Biochemist: The target is the CRISPR-associated endoribonuclease Cas2 from Desulfurococcaceae, and the binder is an antibody Fv, VH plus VL. Residues are numbered sequentially along each chain.

Target sequence: MIILIAYDIADNNTRLKLASYLQSKGLVRIQKSVFTGTILPATLKDVDRTLPGFVRNSDDVIHLIPLLEYSLKNMKHYGNPLSQIKLERETLRVV

Starting design: VH: EVKLEESGGGLVQPGGSMKLSCAASGFTFSDDAFNWVRQSPEKGLEWVAEIDNLFYGGAIYYAESVKERFTILRDDSKSSVYLQMNSLRAEDTGIYYCSREPLSGIGRPYRGMDVWGAGTTVTVSS VL: DIQMTQSPTSLSASVGETVTITCRTSENVFFRLTWYQQKQGKSPQVLVYNAYKLADGVPSRFSGSGSGTQYSLKINSLQPEDFGTYYCQHFSEKSSTFGGGTKLEIK

Backbone model:
């Protein structure tokens, strides 16, 4: 499955822990608060059970968006993303 | 009113089979994952099996102690979960609970196993 | 598999006291820890999910805390209705585990 996660988390320590967690699940950081990647259904379920624990303040929000291959293959960027991504034969790689 | 109701428990001999049912009402059944959890005085609460919704591919997981003997099933058209238990052993004796686990998705935040049935008793004895 | 140790196994306390129950995990569970209360003859009920979020209708005298490998449930100013058995639970990607339980009894 392909997902994109975008978040606003007010507390710096919580935000750093969230980023570390998402990286540990094999997601790639494309912007400071945006991660994307291909994950297994079991990993996605683990993420869905875990993310609410990072929403602590009233202004905290996390969006998890399932993507089709078309969306990721045709993703455009303007400026300099933290990582560039290509989907090749159902495998996501950092360019 | 959100409700889960287990049925099908009773007395069975070692090596026997039994099918438990869990009927759900008062919520959108297809949006949730479901678990079977059993309880005995010796072990307390013990997770048995999970069946996910279609968003997670309908994935199924079992505790090692029941793997290859138990089968969890769901029928969204009947709003029901089932547990087929084969090759029953004395250590399978206990109260079997069905529980709902709302997962992140349309309009339902994760809240643990937030709804439990009253349970159905399974006794495996000679 | 993640190992889980719940302590104490039993606890005696008086109404009005504050008690703490602890769960330890063999590895970081990233707040995937849930506390349940079970009263005698009843099914379990969720108290706290994601380590520190109170379930609907749970009194504020209950609180959860912890991170990483150690998590706690605290009950301030015990009430008669708080006596029963408490369980922690964590989820991994392919399984779930309950703690051994803590029986909270009237002293």
């Amino acid at each position: 499955m392909i997902i994109l996660i975008a978040y606003d988390i007010a507390d710096n320590n919580t935000r750093l822990k969230l980023a570390s967690y998402l990286q540990s699940k094999g997601l790639v950081r494309i912007q400071k608060s945006v991660f994307t990647g291909t994950i297994l259904p079991a990993t996605l379920k683990d993420v869905d059970r875990t993310l609410p624990g990072f929403v602590r303040n009233s202004d905290d929000v996390i969006h998890l968006i399932p993507l089709l291959e078309y969306s990721l293959k045709n993703m455009k960027h303007y400026g300099n993303p933290l990582s560039q991504i290509k989907l090749e034969r159902e495998t996501l790689r950092v360019v | 009113e959100v409700k889960l109701e287990e049925s099908g428990g009773g007395l069975v001999q070692p090596g026997g089979s039994m099918k438990l049912s869990c009927a759900a009402s008062g919520f959108t059944f297809s949006d949730d994952a479901f678990n079977w959890v059993r309880q005995s005085p010796e072990k307390g609460l013990e997770w048995v099996a999970e069946i996910d919704n279609l968003f997670y591919g309908g994935a199924i997981y079992y505790a090692e102690s029941v793997k290859e003997r138990f089968t969890i099933l769901r029928d969204d058209s009947k709003s029901s979960v089932y547990l087929q238990m084969n090759s029953l052993r004395a250590e399978d004796t206990g109260i079997y609970y069905c529980s709902r686990e709302p997962l992140s998705g349309i309009g339902r935040p994760y809240r643990g196993m937030d709804v439990w049935g009253a349970g159905t008793t399974v006794t495996v004895s000679s | 598999d993640i190992q889980m140790t719940q302590s104490p196994t039993s606890l005696s306390a008086s109404v009005g006291e504050t008690v703490t129950i602890t769960c330890r995990t063999s590895e970081n569970v990233f707040f995937r820890l849930t506390w349940y209360q079970q009263k005698q003859g009843k099914s379990p009920q969720v108290l706290v999910y994601n380590a520190y979020k109170l379930a609907d209708g749970v009194p504020s005298r209950f609180s959860g805390s912890g991170s990483g490998t150690q998590y706690s449930l605290k009950i301030n100013s015990l009430q008669p209705e708080d006596f029963g058995t408490y369980y922690c639970q964590h989820f991994s990607e392919k399984s779930s585990t309950f703690g051994g339980g803590t029986k909270l009894e009237i002293k």

Structural biologist: No experiment stands behind any statement about binding here: computed interface scores decide what counts as better or worse, and the structures are computed models too.

Biochemist: The first variant joins VH E101R, in CDR-H3, with VL Y52K, in CDR-L2. How does it compare with the starting design?

Structural biologist: It is expected to hurt binding badly, so the starting design stays the best so far. VH E101 forms a salt bridge with the target's R49, and VL Y52 packs on G53 and R56 and hydrogen-bonds to both. The variant's predicted pose is too uncertain to read new contacts from. Both mutations put positive charge near a target arginine, which probably repels, but the pair can't be separated.

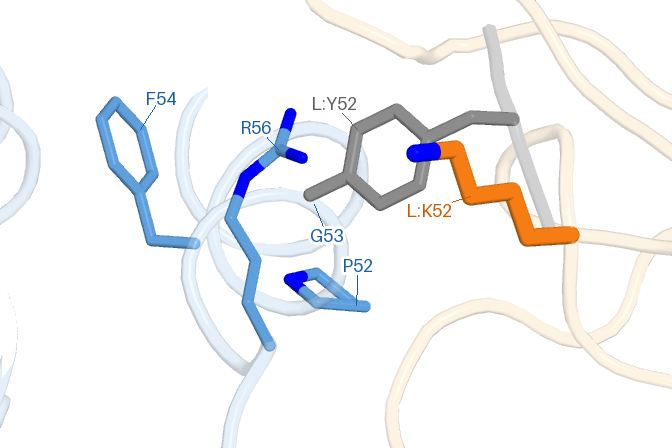
Close-up of VL Y52K, with the old side chain in gray, the new one in orange and target residues P52, G53, F54 and R56 in blue. Here and below, any dashes link polar atoms that lie close in one sampled model; a bond that most other predictions lack is treated as absent in the text.

Biochemist: Next, still on the starting design, come VH F55K in CDR-H2 and VL F91K in CDR-L3. What happens when two phenylalanines become lysines?

Structural biologist: The variant is computed to be highly unfavorable and is not carried forward. In the starting design, VH F55 packs on the target's M1, L44 and P66, while VL F91 packs on R49. Again the model gives no trustworthy pose for the lysines. A likely reason is that a charged side chain suits the greasy M1, L44 and P66 patch poorly, and another positive charge suits R49 no better.

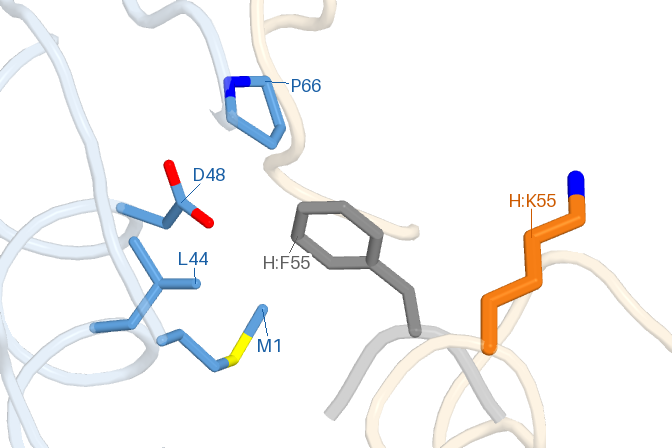
Close-up of VH F55K, with the variant laid onto the earlier design's pose and target residues M1, L44, D48 and P66 shown.

Biochemist: What about VH Y110D, in CDR-H3, together with VL E93K, in CDR-L3?

Structural biologist: This pair is expected to hurt a great deal, and the starting design remains the best so far. VH Y110 packs on target R49. VL E93 makes a salt bridge with K25, hydrogen-bonds to T43 and packs on A42, T43 and D46, although its charge sits close to D46's like charge. The new pose is unreliable. Reversing the charge beside K25 plausibly contributes, but Y110D changes at the same time, so the blame stays shared.

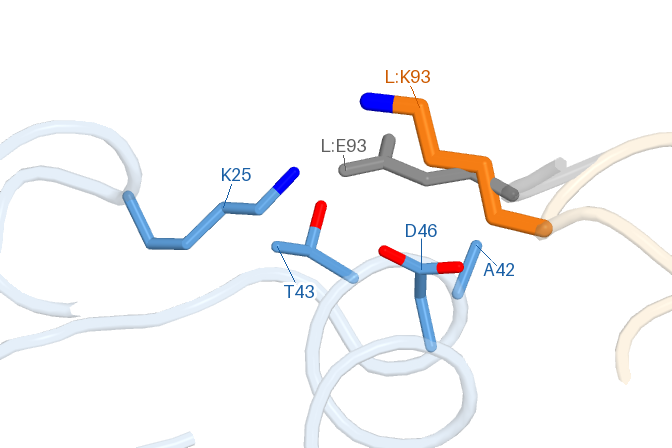
Close-up of VL E93K, with target residues K25, A42, T43 and D46.

Biochemist: The next variant changes two CDR-H3 residues, VH L103F and VH Y110R. Does it improve on the starting design?

Structural biologist: No, it is computed to be far less favorable, and neither mutation is kept. VH L103 packs on the target's K45 and Y110 packs on R49; no dependable contacts can be assigned to their replacements. An arginine at 110 would bring positive charge toward R49, a probable source of trouble. Whether the larger F103 also does harm can't be told from this variant.

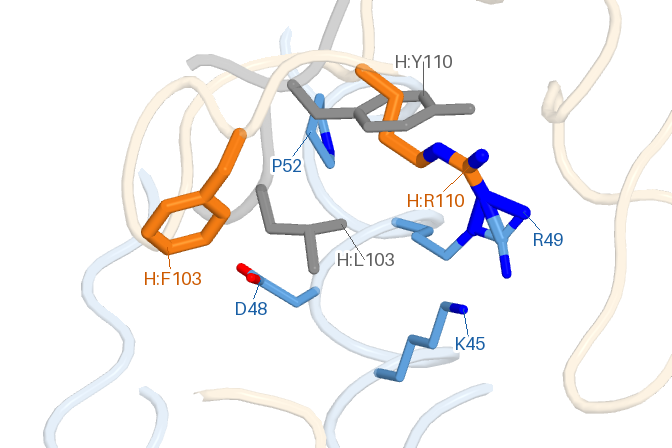
Close-up of VH Y110R and VH L103F, with target residues K45, D48, R49 and P52.

Biochemist: Now VH S104R, in CDR-H3, with VL F91L, in CDR-L3. How do they fare?

Structural biologist: The variant is predicted to be about even with the starting design, so it doesn't replace it. VH S104 hydrogen-bonds to the backbone of target D48, and R104 has no lasting contact in its place. VL L91 still packs on R49, as F91 does. Elsewhere, VL K53 gains packing on P52 and VH F55 loses P66. Leucine, being nonpolar like phenylalanine, probably serves well enough against R49 here.

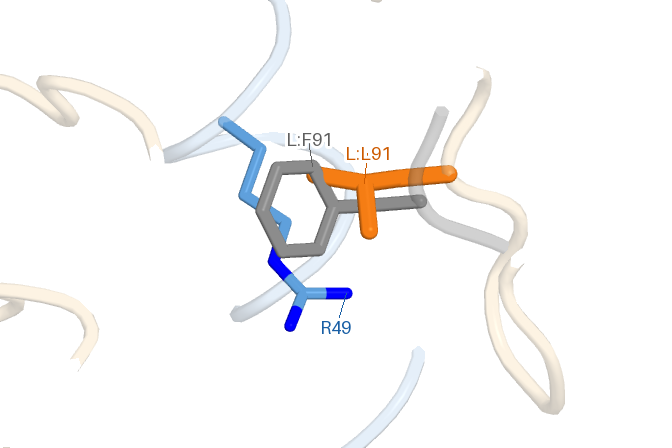
Close-up of VL F91L, with target residue R49.

Biochemist: Two acids become their neutral amides next: VH D52N in CDR-H2 and VL E93Q in CDR-L3. What is the effect?

Structural biologist: Essentially none overall is expected, and the starting design keeps its place. VH D52 has a salt bridge with target K45; N52 exchanges it for a hydrogen bond and still packs there. VL Q93 gives up the salt bridge with K25 but keeps T43, A42 and D46. The amides are similar in size and still polar, which may be why the loss of charge costs so little. VH E101 also picks up a salt bridge with K45, while E50 loses its one with R49.

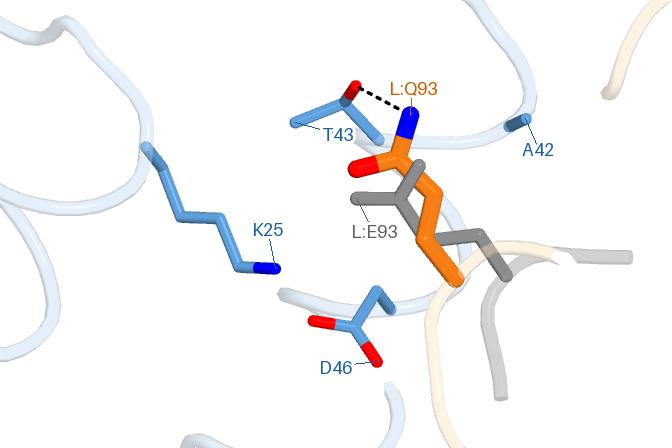
Close-up of VL E93Q in the variant that also carries VH D52N, with target residues K25, A42, T43 and D46.

Biochemist: E93Q returns, this time paired with VH Y110R. Is the result similar?

Structural biologist: Far from it: this variant is expected to hurt severely, and it is dropped. Its pose is too uncertain to show what R110 or Q93 touches. Since E93Q is tolerated alongside D52N, suspicion falls on Y110R, which again replaces an aromatic ring packed on target R49 with a positive charge. That remains an inference, because Y110R is never tried alone.

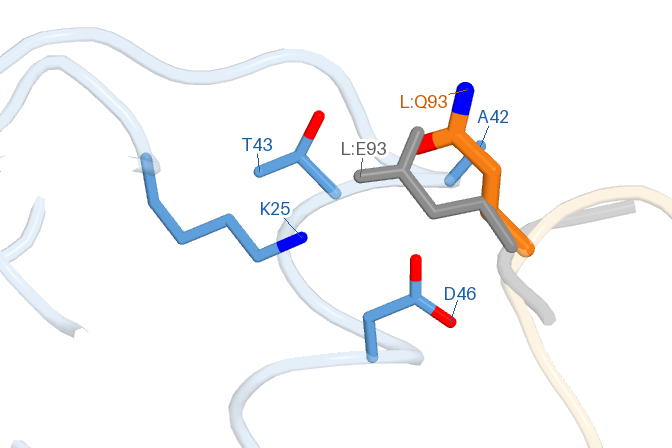
Close-up of VL E93Q in the variant that also carries VH Y110R, with target residues K25, A42, T43 and D46.

Biochemist: The next variant has VH S104K, in CDR-H3, and VL K94Y, in CDR-L3. Better or worse than the starting design?

Structural biologist: It is computed to be more favorable, and both mutations carry forward as the best design so far. VL K94 makes only marginal contact with target A42, whereas Y94 packs against it. VH K104 loses the serine's hydrogen bond to the D48 backbone without a steady replacement. The tyrosine's larger, less polar surface next to an alanine is a reasonable explanation, though the two mutations arrive together. VL F30 and F31 also gain packing on F54.

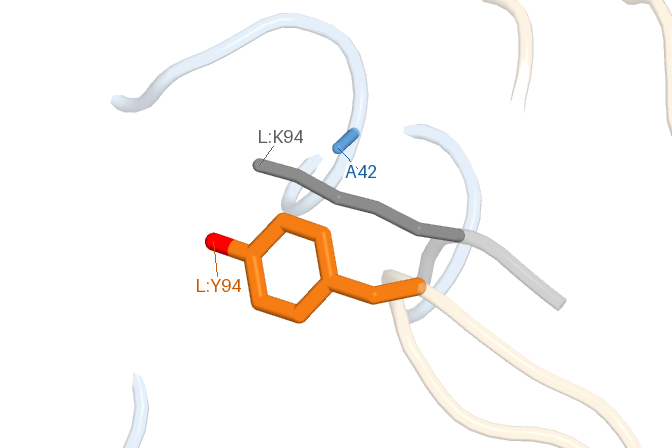
Close-up of VL K94Y, with target residue A42.

Biochemist: Starting from that design, what do VH L103V in CDR-H3 and VL S92K in CDR-L3 do?

Structural biologist: They are expected to hurt, so neither is kept. VH L103 packs on target K45 and R49, and the smaller V103 holds no steady contact. VL position 92 uses its own backbone to hydrogen-bond to R49, and K92 preserves that bond. The shorter valine probably reaches less of the surface, but a lysine near R49 could matter too.

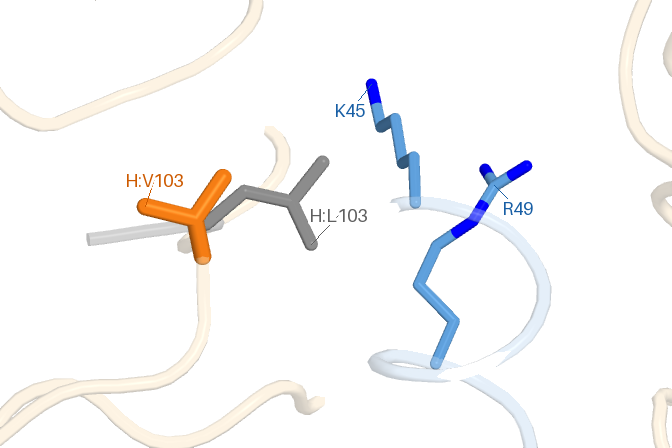
Close-up of VH L103V, with target residues K45 and R49.

Biochemist: Then come two small changes: VH A33S in CDR-H1 and VL V29I in CDR-L1. Do they register at all?

Structural biologist: Yes, the variant is predicted to bind better, and both mutations join the best design so far. The contacts offer little explanation. VH A33 has no steady target contact, and S33 only grazes K45; VL position 29 touches nothing on the target before or after. Any benefit may be indirect, and it can't be assigned to one mutation.

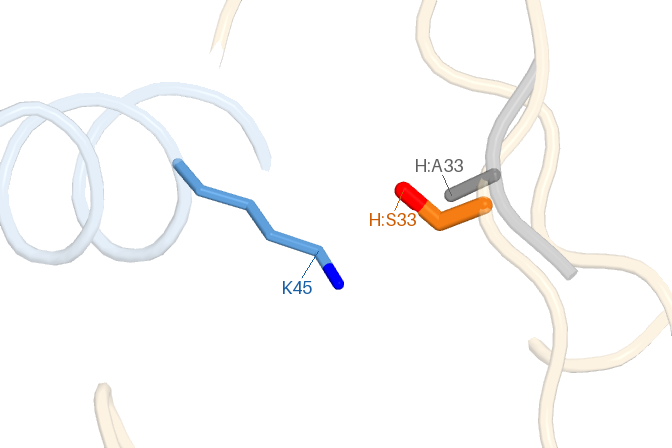
Close-up of VH A33S, with target residue K45.

Biochemist: On that new background, how about arginine at two tyrosine positions, VH Y56R in CDR-H2 and VL Y94R in CDR-L3?

Structural biologist: The variant is computed to be unfavorable, and both tyrosines stay. VH Y56 packs on target L44, K45 and D48 and hydrogen-bonds to D48; R56 retains only the packing on K45. VL Y94 touches A42 lightly in this design, and R94 loses even that. Arginine beside K45 probably meets repulsion where the tyrosine ring does not, although the separate costs are unknown.

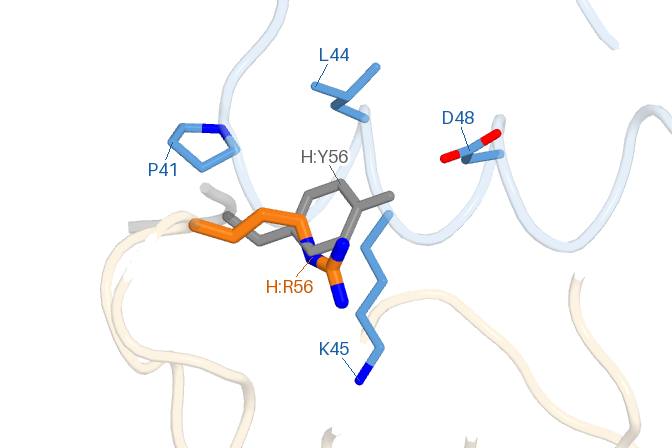
Close-up of VH Y56R, with target residues P41, L44, K45 and D48.

Biochemist: Both acids of CDR-H2 change next, VH E50R and VH D52Q. What is predicted?

Structural biologist: A large loss, so the best design so far is unchanged. VH E50 and D52 each form a salt bridge with target K45, and D52 packs on it as well. The variant has no pose firm enough to interpret. E50R reverses a charge that faces a lysine, which is likely to be costly. D52N is tolerated earlier, so loss of the acid at 52 need not be ruinous, but glutamine is longer and is not tested separately.

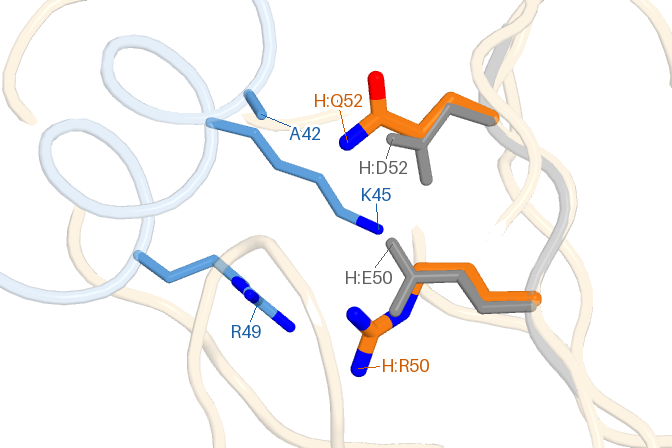
Close-up of VH D52Q and VH E50R, with the variant laid onto the earlier design's pose and target residues A42, K45 and R49 shown.

Biochemist: Now VH S33G, in CDR-H1, with VL F31I, in CDR-L1. Does removing a side chain and a ring cost anything?

Structural biologist: On the contrary, the variant is expected to help, and G33 and I31 both carry forward. VH S33 only brushes target K45, and G33 makes no steady contact. VL F31 packs on G53, F54 and R56; I31 keeps the first two and releases R56. Isoleucine is still nonpolar, which plausibly suits G53 and F54. Neighboring VL F30 shifts its packing from F54 to S24. The gain can't be divided between the mutations.

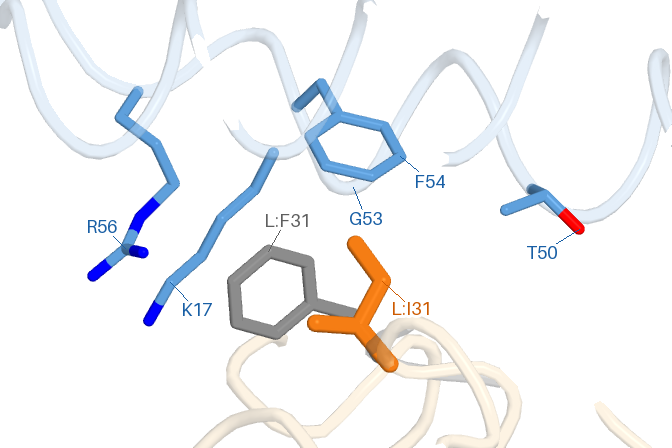
Close-up of VL F31I, with target residues K17, T50, G53, F54 and R56.

Biochemist: What if VL I31 goes back to phenylalanine, I31F, while F91L is tried again in CDR-L3?

Structural biologist: That is computed to be much less favorable, and I31 and F91 stay. VL F31 regains target R56 but loses F54, and F30 loses S20 and S24. L91 still packs on R49. Because F91L is roughly neutral in its earlier pairing, I31F is the likelier culprit, but the background differs and the evidence is indirect.

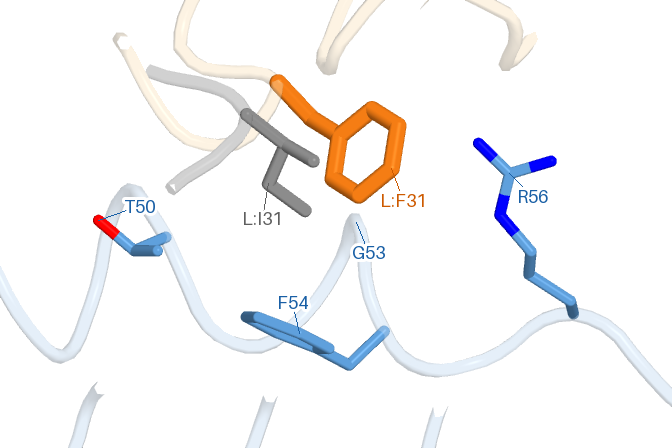
Close-up of VL I31F, with target residues T50, G53, F54 and R56.

Biochemist: And VH G33S, in CDR-H1, combined with VH R111S, in CDR-H3?

Structural biologist: This variant is expected to hurt badly, so it is rejected. Neither position has a steady target contact before or after, so direct contacts don't explain the size of the drop. Around them, VH E101 loses its salt bridge with target K45 and L103 loses packing on D48, while E50 gains a salt bridge with R49. The cause stays open.

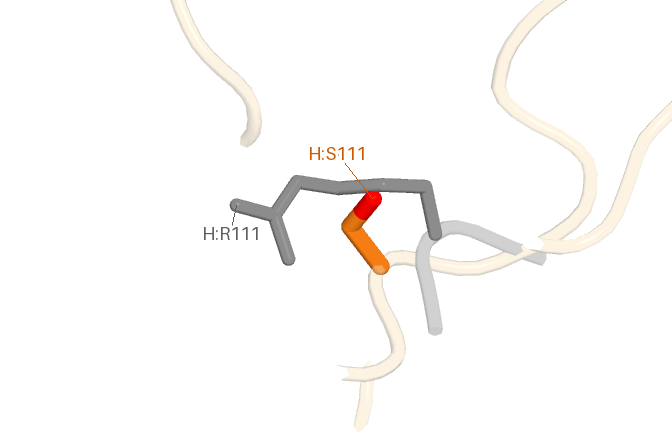
Close-up of VH R111S, with no target residue close enough to be drawn.

Biochemist: Which design is the overall best, then?

Structural biologist: It is the one carrying VH A33G and S104K with VL V29I, F31I and K94Y, predicted to be far better than the starting design.

Final design: VH: EVKLEESGGGLVQPGGSMKLSCAASGFTFSDDGFNWVRQSPEKGLEWVAEIDNLFYGGAIYYAESVKERFTILRDDSKSSVYLQMNSLRAEDTGIYYCSREPLKGIGRPYRGMDVWGAGTTVTVSS VL: DIQMTQSPTSLSASVGETVTITCRTSENIFIRLTWYQQKQGKSPQVLVYNAYKLADGVPSRFSGSGSGTQYSLKINSLQPEDFGTYYCQHFSEYSSTFGGGTKLEIK

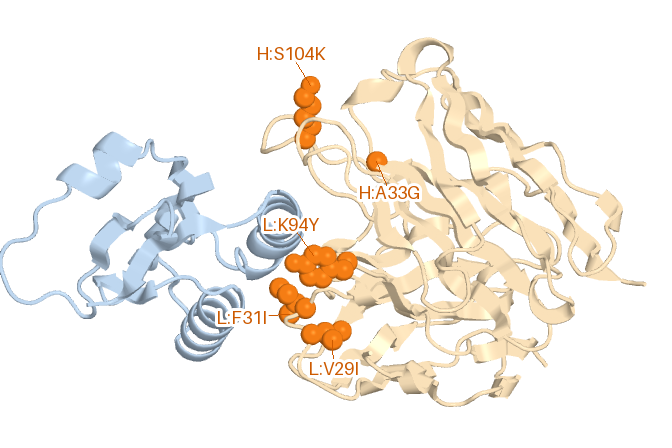
The whole final complex, with the target in pale blue, the binder in pale orange and the side chains that differ from the start as orange spheres.

Biochemist: So what does this target want from a binder?

Structural biologist: The predictions favor acids facing its basic residues: VH E50, D52 and E101 around K45 and R49, and VL E93 by K25. Neutral amides at VH 52 and VL 93 look tolerable together, whereas every variant that reverses one of these charges fares far worse, always with a second mutation present.

They also favor tyrosine at VH 56 and 110, leucine at VH 103, and a nonpolar side chain at VL 91 against R49. At VL 31, isoleucine on G53 and F54 looks preferable to phenylalanine, and at VL 94 tyrosine beside A42 looks preferable to lysine or arginine, though every such comparison includes another change. Glycine at VH 33 sits in the best design without a contact to explain it.

What to avoid is added positive charge close to K45, R49 or R56, or against the M1, L44 and P66 patch. Lysine at VH 104 is accepted, so the warning concerns those places, not the whole binder.